Designing a minibinder against acyl-coenzyme A thioesterase 13

The target is acyl-coenzyme A thioesterase 13 from Scleractinia.

Target sequence: MAAVLQKVRQFLMASVTAKGFDRLANKIELLSMVEGKASFKMKVDESHQNGMGNLHGGMTATLVDMLTTAVVYTKPPHLPGVSVDMSISYLRPAAVGEEITINAEVIKMGRTLVFTAAELLNKDGKLVAKASHTKFIGQGQPAAVIE

Starting binder: MKESVTKDDWERTANITRDKRGNVVAFAEVDVTVDGRLAKLVLFGMQPPDAEEPEGVTADLEITKDDGEKVVISEPMDPELRDDFVAEIKKAAA

Backbone model:
């Protein structure tokens, strides 16, 4: 687990330290992790907001993509895969200044496809968003993420 | 229970390298005891090539449950431990 933890930590930090869109997620904090499941938190700030002062739906999608990928990393063969599809239901706003919790889990690990789920919760434990994310991890894929 | 982790404790296992993008990546682990149970305190930090400070400096506690499952919990980092660890990252980044 420690070596897997190092890889997960390095994956998340490499994503947010690179120049580009994912740098918006640089305030994500891991709360806990087991194989195939993890919880994170993040305070919503002005860089995450839409025109109404709430968490942008695109930022929600970024969190889902990044964090479900991190939990896939926790399971053998420890490959990040590439996205096949993602579905998100946007259920409640989260205002600037609020802390959200993101729970991510591997639902099923097939030979070539991985099915994951994520939930974003507000401070009261109510759903802000609910998501699924299917990833391809087929044989012969390099260790680095193929976009 | 209060245990002190010294620089000598983590330095023995420390691995500080550069990745392909030039980030300094630091990892260390220390065997500790929590409520009479063996656990690992895992340190991590990373400094991008253009940064003046490390980022993502964290401590995590890895606990093995009675059924053998390993659980990682994020841990607040002792300020003195953090300062020493950050100093080693910055030294490698210089």
């Amino acid at each position: 687990m420690a070596a897997v933890l190092q890889k997960v930590r390095q994956f998340l930090m490499a994503s947010v330290t690179a120049k580009g869109f994912d740098r918006l997620a640089n305030k994500i904090e891991l709360l806990s992790m087991v194989e195939g499941k993890a919880s994170f938190k993040m305070k919503v700030d002005e860089s995450h907001q839409n025109g109404m002062g709430n968490l942008h739906g695109g930022m929600t999608a970024t969190l889902v993509d990044m964090l479900t990928t991190a939990v896939v990393y926790t399971k053998p063969p420890h490959l990040p895969g590439v996205s096949v599809d993602m579905s998100i239901s946007y259920l409640r706003p989260a205002a600037v200044g609020e802390e959200i919790t993101i729970n991510a889990e591997v639902i099923k690990m097939g030979r070539t496809l991985v099915f994951t789920a994520a939930e974003l919760l507000n401070k009261d434990g109510k759903l802000v968003a609910k998501a699924s994310h299917t990833k391809f991890i087929g044989q012969g894929q390099p260790a680095a993420v193929i976009e | 229970m209060k245990e002190s982790v010294t620089k000598d404790d983590w330095e023995r296992t420390a691995n500080i390298t550069r990745d392909k993008r030039g980030n300094v990546v630091a990892f260390a682990e220390v065997d500790v005891t929590v409520d009479g149970r063996l656990a690992k305190l895992v340190l991590f930090g990373m400094q991008p090539p253009d940064a003046e400070e490390p980022e993502g400096v964290t401590a995590d506690l890895e606990i093995t449950k009675d059924d053998g499952e390993k659980v990682v919990i994020s841990e607040p980092m002792d300020p003195e431990l953090r300062d020493d660890f950050v100093a080693e990252i910055k030294k490698a980044a210089a």

Every structure and binding outcome here is a computed prediction, not a measurement.

Step 1. Problem: Should the binder mutation E69V be considered a gain for binding? Solution: No, it is predicted to lose binding. In strand 5, E69 rests against target V34, whereas valine finds no steady partner, perhaps because it is too short. Binder M46 also loses touch with target T17. The starting design remains the running best.

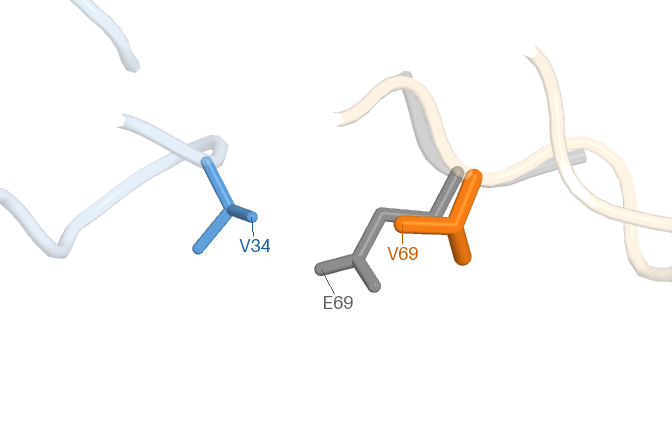
E69V near target V34, with the old side chain in gray, the new one in orange and the target in blue. Only one of the repeated predictions is pictured each time, with dashes for its possible hydrogen bonds; the text counts only contacts that most of the models share.

Step 2. Problem: Does R37K+E55R+S74A help or hurt? Solution: It helps predicted binding, and all three mutations enter the running best. In strand 5, A74 keeps serine's packing and backbone hydrogen bond with target L31. Position 37, in strand 3, has no steady contact either way, and loop position 55 still only grazes target M13 and T17. These contacts do not explain the gain.

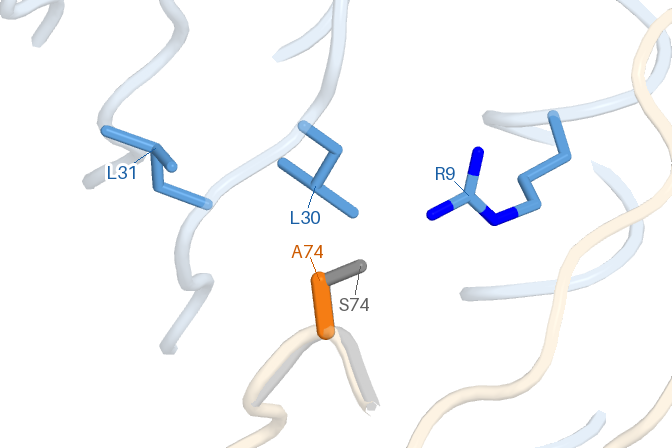
S74A beside target R9, L30 and L31.

Step 3. Problem: How would you characterise the effect of D60S? Solution: Unfavourable: modelled binding suffers. D60, in strand 4, forms a salt bridge with target R9 and packs against target L5. Serine can hydrogen-bond to R9, but gives up the charge pairing and the L5 contact, which probably accounts for the loss. Binder V72 also parts from target M1. D60 stays.

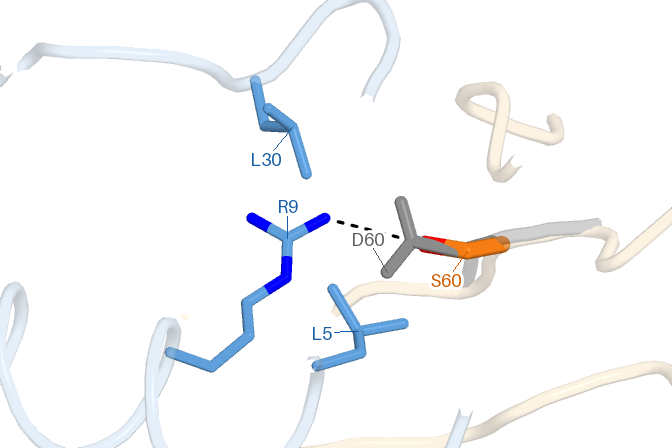
D60S with target L5, R9 and L30.

Step 4. Problem: What would you expect V25I to do to binding strength? Solution: Probably nothing, as the prediction is about the same. Both residues lie against target Q10 from strand 2, and isoleucine's extra carbon finds no new partner. The running best keeps V25.

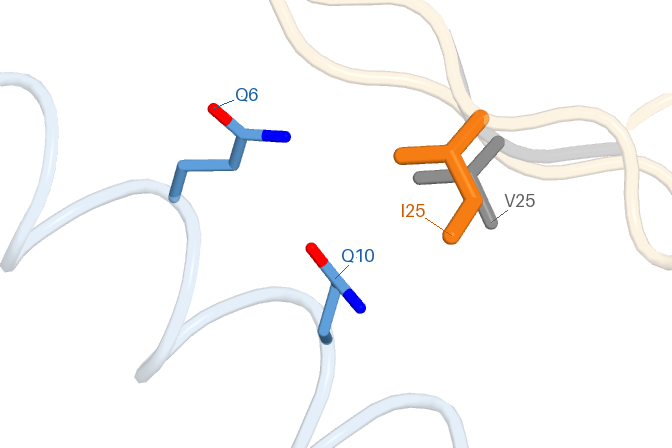
V25I near target Q6 and Q10.

Step 5. Problem: Can you tell whether A74M damages the interface? Solution: Yes, predicted binding suffers. The backbone hydrogen bond from strand 5 to target L31 survives, but the packing against that residue disappears. The long, flexible methionine seems to settle less well here than alanine, which is retained.

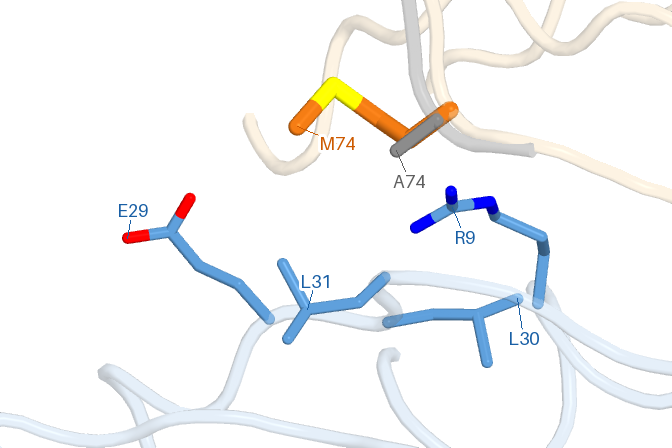
A74M alongside target R9, E29, L30 and L31.

Step 6. Problem: Is R55K+E62P+V71L a gain-of-binding variant? Solution: No, predicted binding falls sharply. Beforehand, loop residue R55 grazes target M13 and T17, V71 in strand 5 meets target V34, and E62 in strand 4 touches target M1 and hydrogen-bonds to the backbone of target A2. The variant cannot be placed reliably on the target, so its contacts are unknown. Proline lacks a backbone NH and may disrupt the strand, though it is not tested alone. None of the mutations is kept.

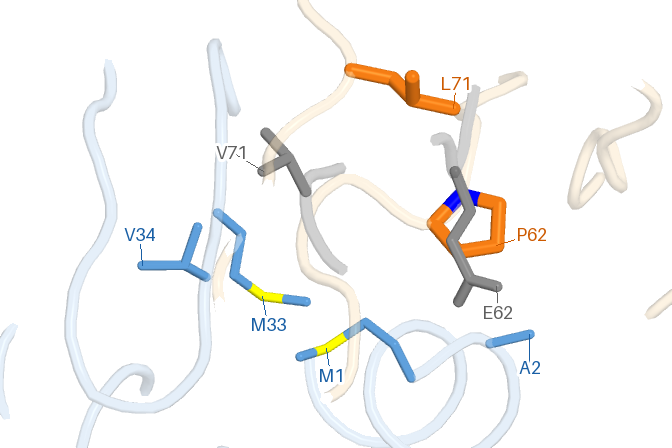
V71L and E62P, laid onto the earlier design's pose, with target M1, A2, M33 and V34.

Step 7. Problem: Does R21Q+F44Y+G56N help or hurt? Solution: It hurts predicted binding. In strand 3, Y44 keeps phenylalanine's contacts with target R9 and Q10 and also meets M13. In the loops, N56 packs against target M13 and V16 where glycine only brushed M13, while Q21 loses arginine's faint touch on target A14 and A18. Binder V25 and P48 separate from target Q10 and T17 respectively, so the added bulk may shift the fit. No single mutation can be blamed, and the set is dropped.

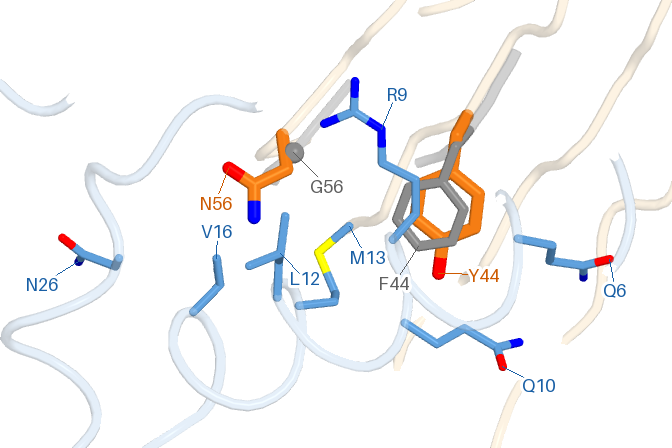
F44Y and G56N among target residues including R9, Q10, M13 and V16.

Step 8. Problem: What is the effect of F27Q on binding? Solution: Unfavourable: computed binding declines. The F27 ring in strand 2 covers A2 and Q6 of the target helix, but glutamine reaches only Q6, and binder M46 loses target T17. A broad nonpolar face appears to suit this patch better than a polar amide. F27 stays.

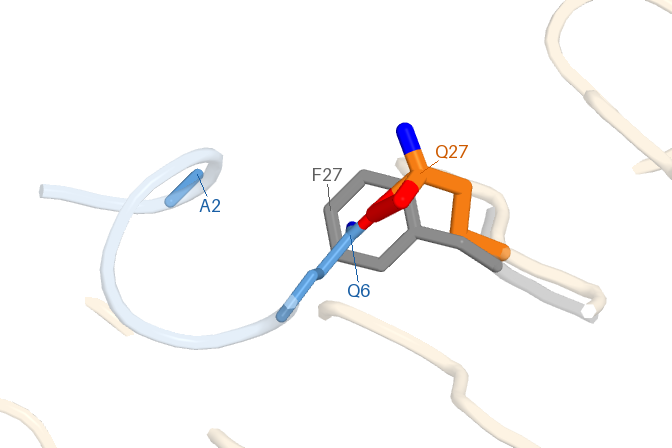
F27Q beside target A2 and Q6.

Step 9. Problem: What, if anything, should K2T+R55I+D84E do to binding strength? Solution: Probably nothing, since predicted binding hardly moves. Loop residue I55 packs against target M13 and V16, where arginine only skimmed M13 and T17. Binder F44 gains target Q6, but binder M46 loses target T17, so gains and losses may cancel. Binder positions 2 (a loop) and 84 (helix 2) have no steady target contact before or after. The running best is unchanged.

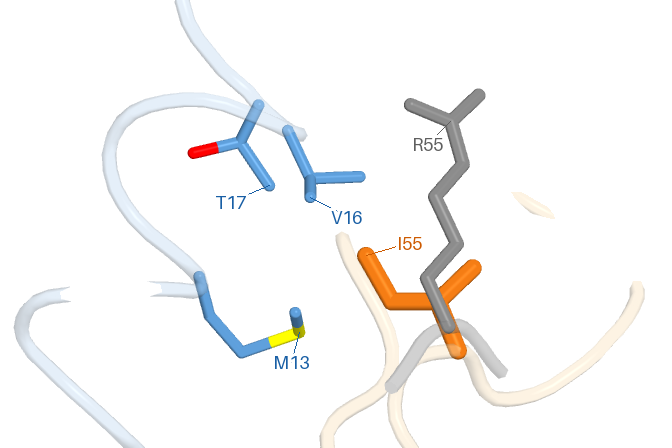
R55I with target M13, V16 and T17.

Step 10. Problem: Does F44D damage the interface? Solution: Yes, binding is predicted to suffer severely. F44, in strand 3, lies against target R9 and Q10, while the aspartate variant yields no trustworthy bound structure. An acid might seem a natural partner for R9, but arginine also has a hydrocarbon stem, and covering it with a ring probably matters more here. F44 is retained.

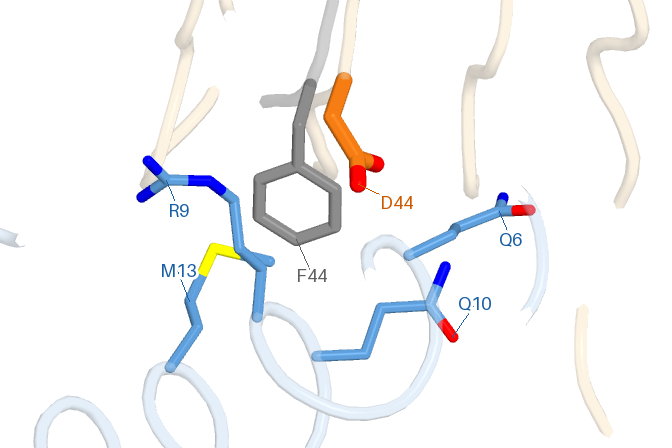
F44D near target Q6, R9, Q10 and M13.

Step 11. Problem: Should E62I count as a gain-of-binding variant? Solution: Yes, it is predicted to gain binding. In strand 4, glutamate touches target M1 and hydrogen-bonds to the backbone of target A2. Isoleucine gives up that bond and packs against target M1, A2 and L5. This nonpolar patch plausibly prefers a hydrophobic partner, and a β-branched residue also suits a strand. E62I joins the running best.

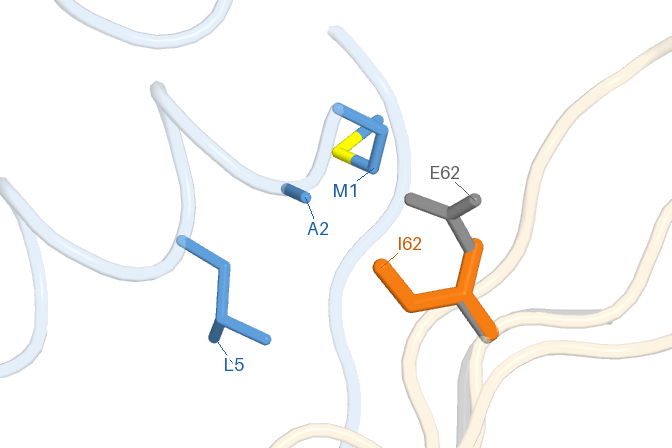
E62I beside target M1, A2 and L5.

Step 12. Problem: Does M46F help or hurt? Solution: It helps, according to the prediction. In strand 3, phenylalanine keeps methionine's contacts with target M13 and T17 and adds A14. The broader, stiffer side chain probably covers this stretch of helix more fully. M46F is carried forward.

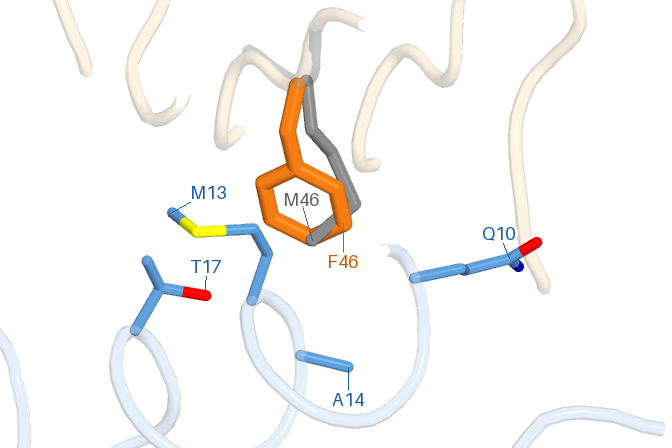
M46F with target Q10, M13, A14 and T17.

Step 13. Problem: How would you characterise F46Y+D60E+V71Y? Solution: Very unfavourable: modelled binding drops steeply. Y46 holds target M13 and T17 but loses A14, and Y71 only brushes target M33 and V34 where valine packed against V34. E60 preserves the salt bridge to target R9 and the contact with L5. Elsewhere, binder R21 gains target A14 and A18, binder V25 trades target Q10 for M13, and binder F27 and P48 lose target A2 and T17 respectively. The larger side chains may together displace the sheet, but their effects cannot be separated. All are discarded.

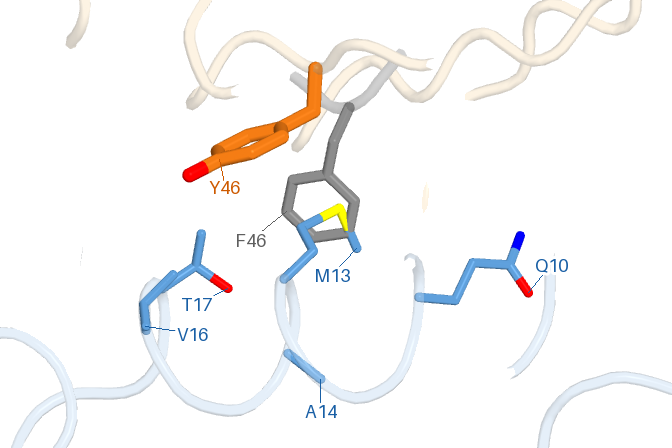
F46Y among target Q10, M13, A14, V16 and T17.

Step 14. Problem: What would you expect of R55M+E69K+A74L? Solution: Probably no change, as computed binding is about level. M55 turns a glancing loop contact into packing on target T17, while K69 loses glutamate's contact with target V34, perhaps offsetting it. L74 keeps both the backbone bond and the packing with target L31, so size alone seems not to explain the A74M result. The running best stands.

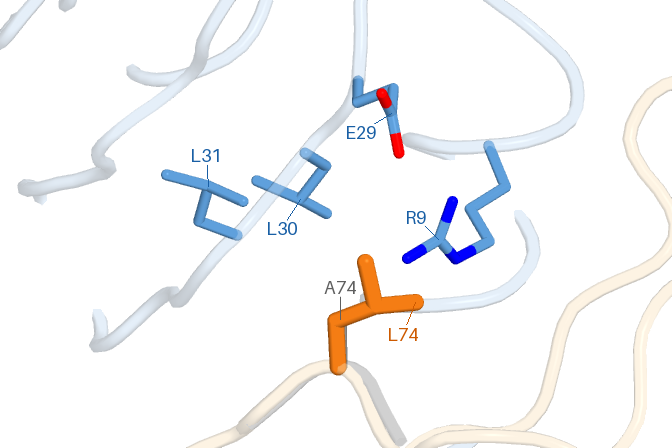
A74L near target R9, E29, L30 and L31.

Step 15. Problem: Can you say whether F46T damages the interface? Solution: Yes, predicted binding suffers greatly. Where phenylalanine spans target M13, A14 and T17, threonine reaches only M13, and binder V25 loses target Q10. The small polar side chain probably leaves too much helix uncovered. F46 stays.

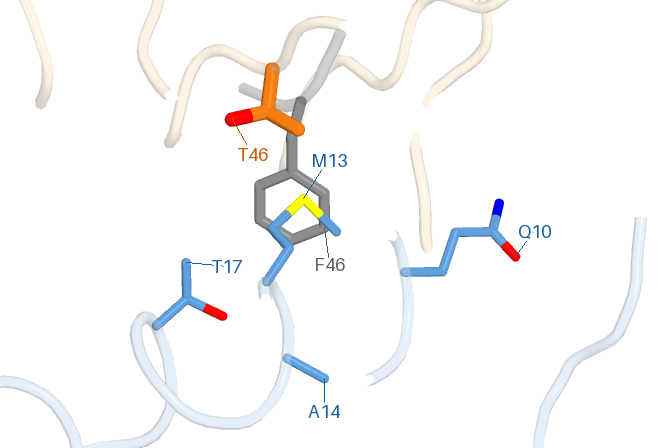
F46T beside target Q10, M13, A14 and T17.

The overall best design is R37K+M46F+E55R+E62I+S74A. It is predicted to bind far better than the start, and its interface is modelled with confidence.

Final binder: MKESVTKDDWERTANITRDKRGNVVAFAEVDVTVDGKLAKLVLFGFQPPDAEEPRGVTADLIITKDDGEKVVIAEPMDPELRDDFVAEIKKAAA

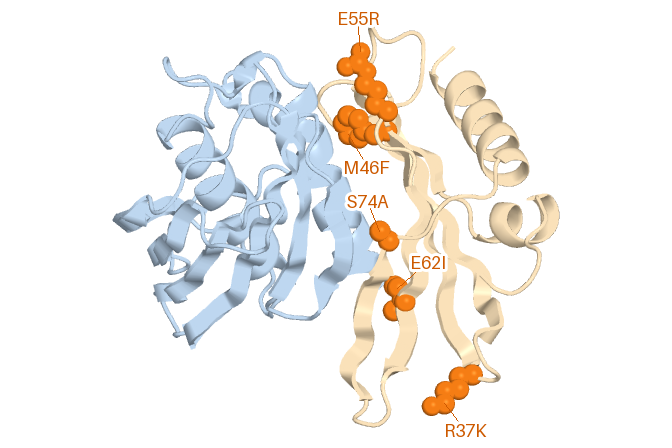
The final complex, with the target in pale blue, the binder in pale orange and the side chains that differ from the start as orange spheres.

Against this target, the predictions favor a sheet that lays nonpolar side chains along the N-terminal helix. Phenylalanine suits binder position 27 (over target A2 and Q6), position 44 (over R9, Q10 and M13) and position 46 (over M13, A14 and T17). Position 62 does well with isoleucine against target M1 and A2, and position 60 with an aspartate paired to target R9.

At the sheet's edge, binder V72 and A74 form backbone hydrogen bonds with target M33 and L31, while binder E69 and V71 cover target V34. The predictions argue against small or polar replacements for the rings, serine at 60, valine at 69 and methionine at 74. Proline at 62 and tyrosine at 44, 46 or 71 also merit caution, although they appear only in combination with other mutations.